# Side-chain replacements in a minibinder against an anti-anti-sigma factor

The target was an anti-anti-sigma factor from Streptosporangiales.

Target sequence: MTLLSIAIHPFHGFCLVRLAGDLAGDTREPWARTVDGDLLGSGRSRIVVDAARLGFCDLSGLRALMASQRRAEGMGGALRLIGVQGALARLIVVAQVVDQFPPYSGLAHASSWPRPP

Starting binder sequence: SLATQVIKFIKKIKNLPPDISRQWMGLIEEALELAYKSAKKKGSKKAKEFKELLKLARKIFKEIKKKQKQ

Modelled complex:
């Protein structure tokens, strides 16, 4: 069994979540407790996930990301991914979820929430 | 379909900075190549579909890279 490291970096207007390790069935509960519990439970619904150091992700991990994304969207926010590579990138392509997890060029792009015109 | 998804990916990445765009082109090729190899090893009829999609994606990526001209 491998571990998931979750680092939270609050910014004005959003939270950056940096992942390292594995996001899979056995690490789904730590993910949900931190993101669904701590962040979403405290009203922080604008989330950028940096997956650059994520070593492994399976379908259970992708489903966890999607569940948290749906909840963030229900609160008026969003959950966006940057640094997508490796297993997670392959899952997004094969599971055909680019509409849910479109590519962002980096933190500045992913944290650009709606502005007055 | 997977083909529709790949086309959607291409539309989204071609307008990103060239370095990020090229990163994603590589990730998409890798995903399709692994899907093709897995399907071929299993004798799946989908192997031909994945091979043709990989060929199409490579053609499109070559054209995008040419237009990005570094």

Nothing was tested at the bench, and all structures and effects on binding are model predictions.

## The binder's first loop and flanking helices

Our model estimated that L16I and A31V together greatly diminished binding. Loop residue L16 had rested on the target's P103, and A31, in helix 2, on the target's R90 and V93. The mutant could not be placed reliably on the target. Both replacements added branching next to the backbone, which may have crowded these sites, but their effects could not be separated.

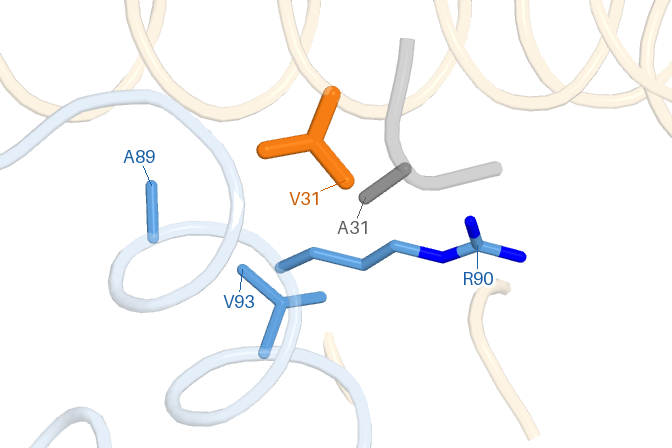
A31V beside target A89, R90 and V93, with the old side chain in gray, the new one in orange and target residues in blue. Dashes in these pictures mark polar contacts in a single prediction; the discussion ignores those that don't recur across predictions.

With S1Q and I13V, the predicted association deteriorated sharply. The binder's first residue only grazed target Q96 in either form, and the shorter V13 in helix 1 still met target P103. Other contacts shifted: binder Q5 lost its hydrogen bond to the backbone of target V97, and binder L2 moved from target V93 to Q96. Helix 1 may have settled less favorably, though neither replacement could be singled out.

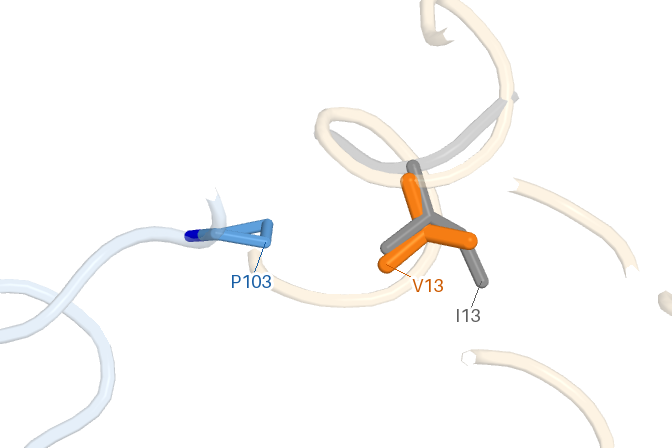
I13V beside target P103.

When P17K and E30D were made, binding was likely to be much poorer. Loop residue P17 had lain against target S105, while E30 in helix 2 had formed a salt bridge with target R90. No dependable complex emerged. Removing proline loosens a loop, and aspartate is shorter and less suited to helices than glutamate, so either change could have contributed.

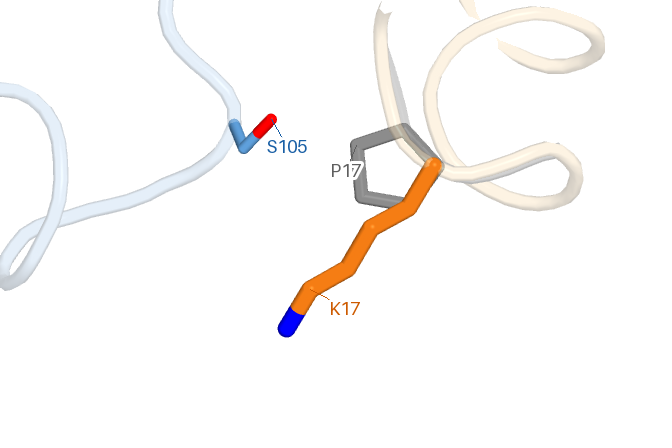
P17K beside target S105.

Our model estimated that I20Q and L27D, both in helix 2, boosted binding. Like the isoleucine before it, Q20 lay against target S105, but its amide also formed a hydrogen bond to that residue's backbone. D27 kept the leucine's contact with target A89 and gave up the one with Q85. Polar side chains plausibly suited these target loops and their surroundings, although the credit belonged to the pair. This mutant became the running best.

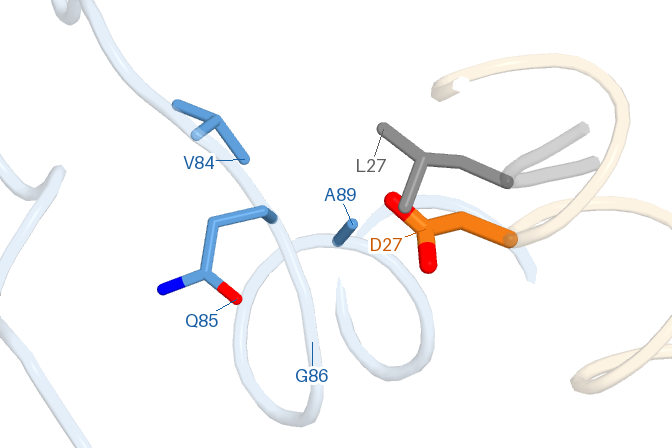
L27D among target V84, Q85, G86 and A89.

## The target surface from R90 to S105

With L2F, near the start of helix 1, the predicted association improved. In the running best, L2 had touched target Q96, whereas the larger ring reached both Q96 and V93, probably covering more nonpolar surface. Elsewhere, binder D27 gained a salt bridge with target R90 and binder K8 lost its bridge with target D99, so the benefit may not have been purely local. F2 was carried forward.

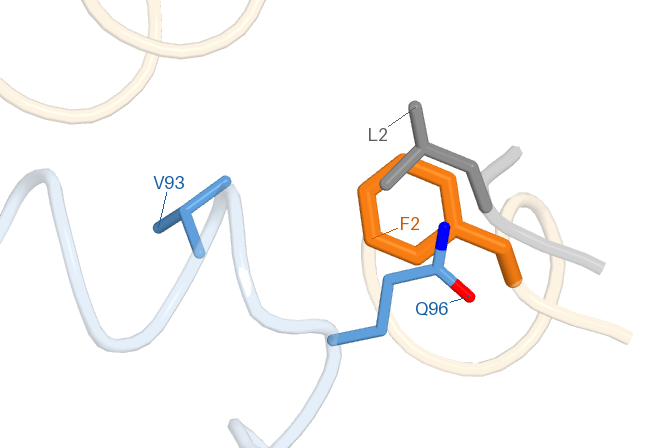
L2F beside target V93 and Q96.

When A31Q and L32S were introduced into helix 2, binding was expected to be far poorer, and the model found no convincing arrangement of the two proteins. A31 had sat against target R90 and V93, while L32 had only brushed V93. Glutamine may have been too large for the alanine's space, or serine may have weakened the binder's hydrophobic packing.

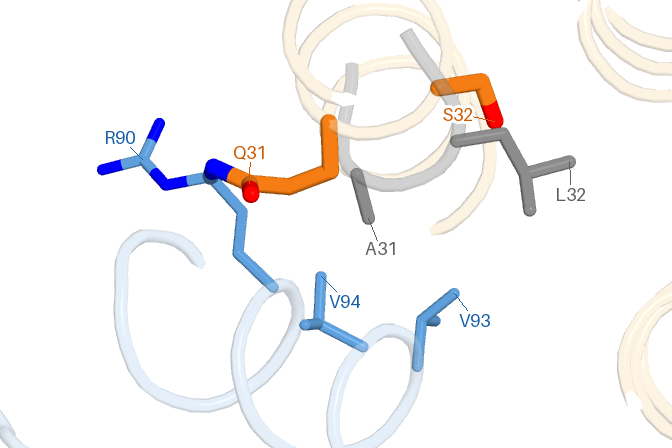
A31Q and L32S near target R90, V93 and V94.

Our model estimated that Q20N with F50K strongly diminished binding. Asparagine, a methylene shorter than glutamine, lost the hydrogen bond to the backbone of target S105 and scarcely reached that residue. In helix 3, F50 had made marginal contact with target Q96, and K50 made no lasting contact with the target. The lost bond was one possible cause, and a charge disturbing the binder's fold was another.

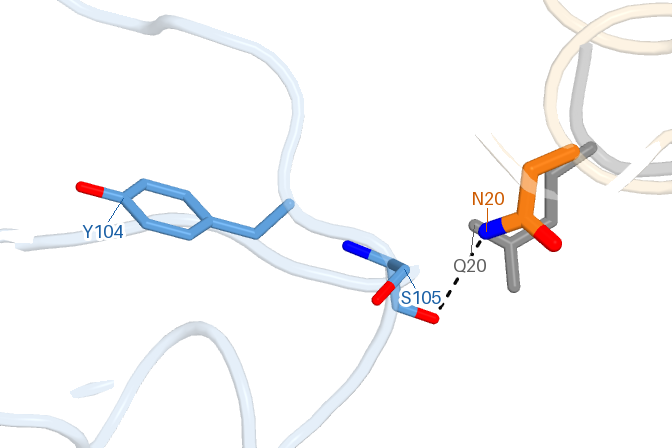
Q20N beside target Y104 and S105.

With K8I in helix 1, the predicted association held about level. K8 had formed a salt bridge with target D99 in the starting design, but by this stage neither lysine nor isoleucine engaged the target consistently, which probably explained the indifference. The running best kept K8.

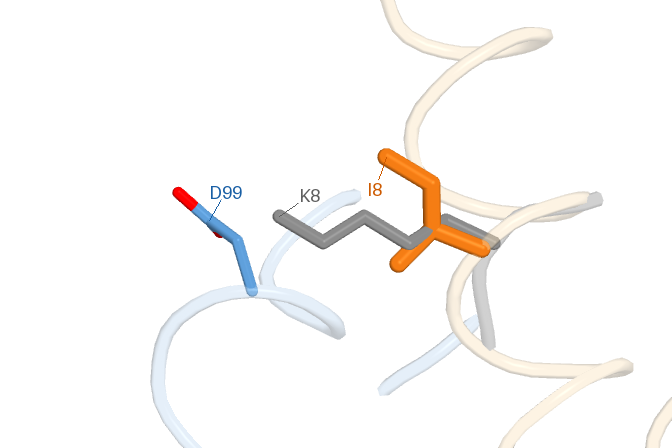
K8I near target D99.

## The target patch at V93, V94 and Q96

When I28V and A35L were made in helix 2, binding was likely to be better. Binder position 28 only skimmed target V93 before and after. A35 had made no persistent contact, but L35 reached target V94, and the binder's neighboring L34 now met V94 too. The leucines appeared to extend the hydrophobic interface, though this mutant alone could not apportion the gain. Both replacements entered the running best.

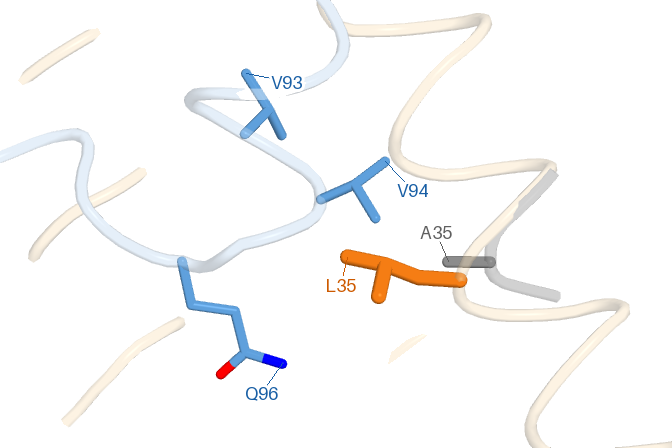
A35L beside target V93, V94 and Q96.

Our model estimated that V28Y greatly diminished binding. Tyrosine pressed against target V93, which valine had hardly reached, but binder L34 lost its contact with target V94. The bulky ring may have displaced helix 2, so that closer contact at one position came at the expense of the overall fit.

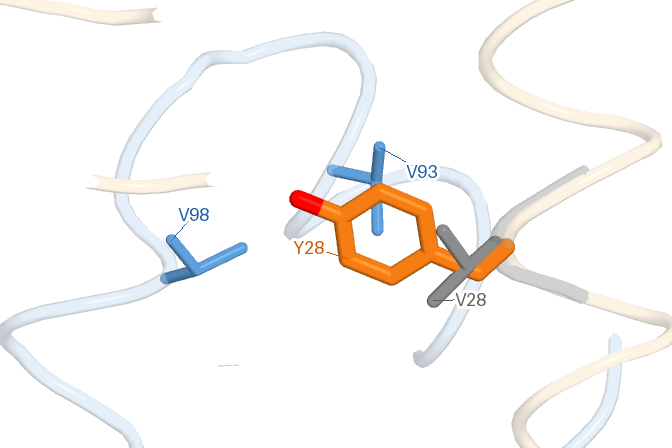
V28Y near target V93 and V98.

With F2L and Q5N in helix 1, the predicted association deteriorated. Leucine still touched target Q96. N5 stayed against target D99 but lacked the hydrogen bond that Q5 had made there, and binder L34 again parted from target V94. The result agreed with the earlier preference for phenylalanine at position 2, leaving the cost of the shorter amide uncertain.

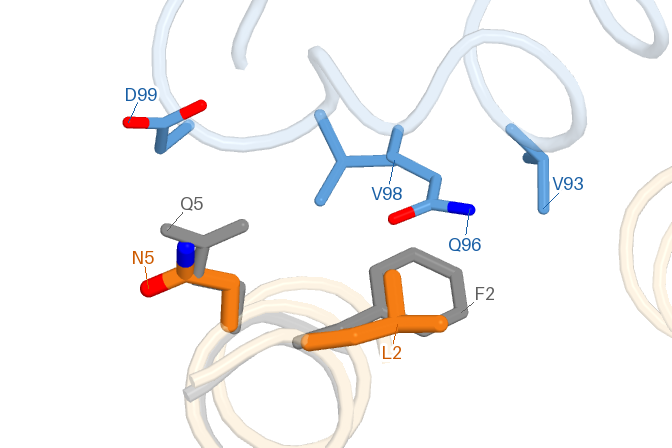
F2L and Q5N with target V93, Q96, V98 and D99.

## The target loop around P103

When L16A and F50Y were combined, binding was likely to be much poorer, and no trustworthy complex was obtained. L16 had spanned target P103 and S105, a surface alanine would probably be too short to cover. F50 had been at the fringe of target Q96, and an added hydroxyl could have upset packing within the binder. Both positions had now been changed only in pairs, so the cause remained open.

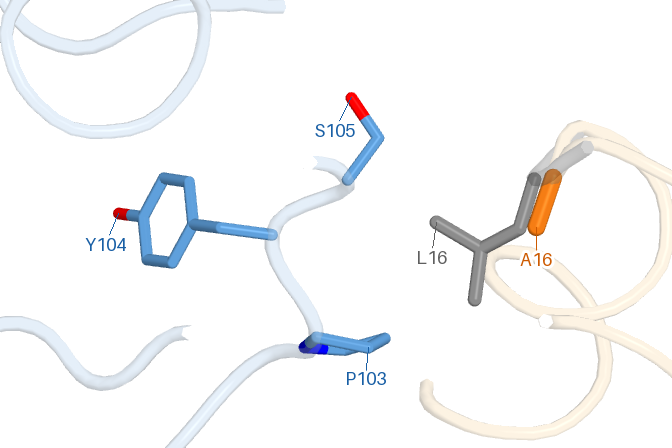
L16A near target P103, Y104 and S105, with the mutant laid onto the earlier design's pose.

Our model estimated that F9V alone sharply diminished binding. From helix 1, F9 had lain across target V98, P102 and P103. Valine retained V98 and P103 but lost P102, and binder L34 left target V94. New contacts, including a hydrogen bond from binder Q5 to the backbone of target V98, did not compensate. This nonpolar patch apparently needed a broad side chain, and aromatic rings stack well against proline.

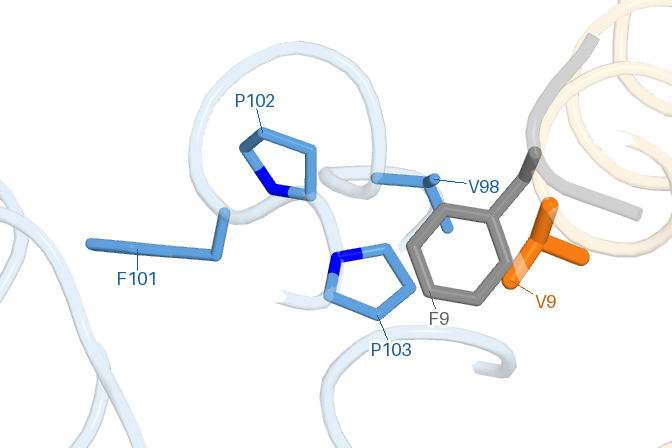
F9V among target V98, F101, P102 and P103.

With K12P, the predicted association deteriorated severely. Proline touched target P103 as lysine had, but binder P17 separated from target S105 and binder E30 lost its salt bridge with target R90. Proline lacks the backbone amide hydrogen that a helix needs, so distortion of helix 1 was a likelier cause than any single lost contact.

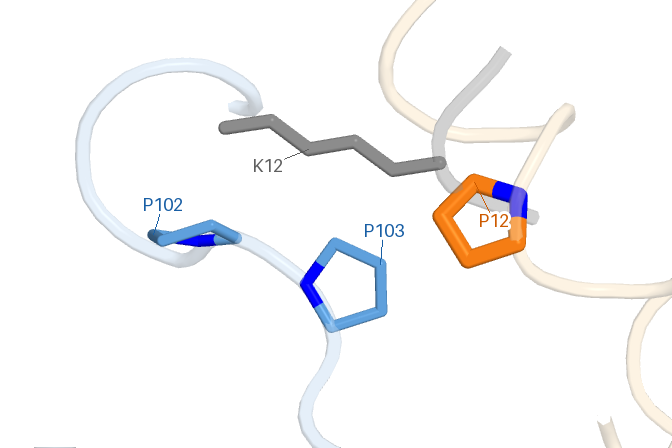
K12P beside target P102 and P103.

## Helix 2 against the target's R90 to V94

When L35A was made, binding was expected to be far poorer. Alanine could not reach target V94, and binder L34 lost its contact there as well. Because V28 remained in place, this reversal isolated the value of L35 and suggested that leucine had supplied the earlier gain from I28V with A35L.

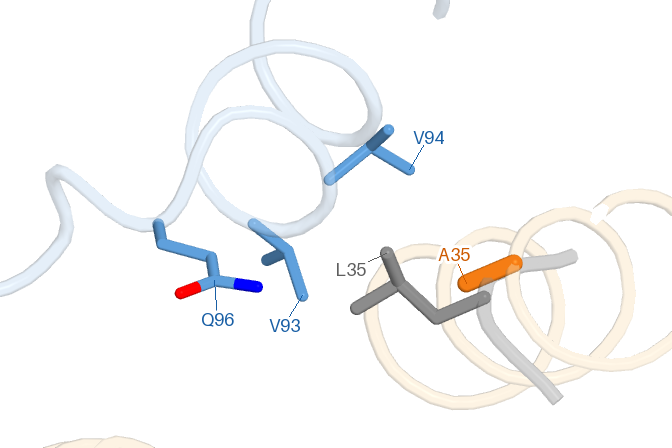
L35A beside target V93, V94 and Q96.

Our model estimated that K12E with V28E greatly diminished binding, and it gave no credible placement for the mutant. K12 had rested on target P103, and V28 had sat just at the edge of target V93. Glutamate at 28 would bring a charge near a nonpolar surface, while glutamate at 12 could be repelled by target D99. Either might have been responsible.

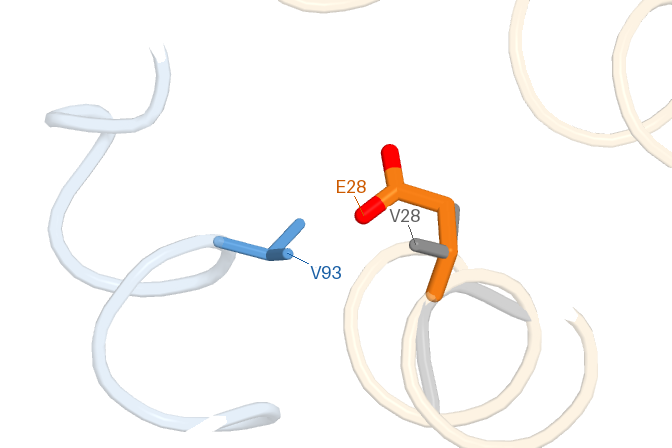
V28E near target V93, with the mutant laid onto the earlier design's pose.

With E30I, the predicted association was about unchanged. Isoleucine still lay against target R90 but could not form the glutamate's salt bridge. That bridge therefore seemed dispensable in this design, perhaps because binder D27 also paired with R90 in the running best. E30 was retained.

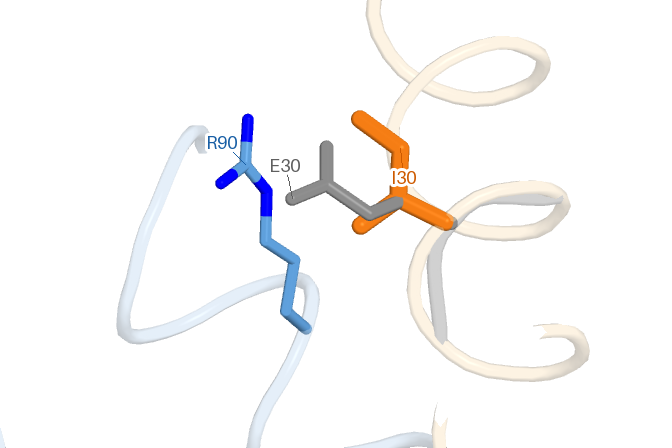
E30I beside target R90.

## The complex as a whole

The best design overall carried L2F, I20Q, L27D, I28V and A35L. It was predicted to bind far better than the starting design, and its interface was modelled with confidence.

Final binder sequence: SFATQVIKFIKKIKNLPPDQSRQWMGDVEEALELLYKSAKKKGSKKAKEFKELLKLARKIFKEIKKKQKQ

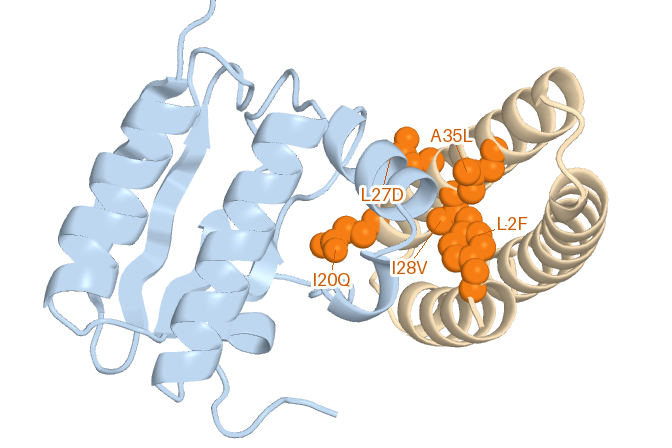
The whole final complex, with the target in pale blue, the binder in pale orange and side chains that differ from the start as orange spheres.

The predictions favored large hydrophobic side chains at separate points along the target. Single replacements gave the clearest support to binder F9 over target V98, P102 and P103, L35 against target V94, and F2 beside target Q96. Binder L34 also met V94, and that contact disappeared in several mutants predicted to bind less well. Binder W24 covered target V84, A89 and P103 but was never varied.

Around this nonpolar surface, the predictions favored polar groups able to reach their partners: binder Q20 to the backbone of target S105, Q5 to target D99, and D27 to target R90 and the backbone of G86. These preferences were less certain because they came from paired replacements, as did those for a small A31 against target R90 and V93 and for L16 and P17 along the target's P103 to S105 loop. Binder positions 8 and 30 each tolerated isoleucine in place of a charge.

The predictions argued against shrinking binder positions 9 and 35 or putting proline into helix 1 at position 12. At position 28 they favored a modest aliphatic side chain over tyrosine and, less certainly, over glutamate.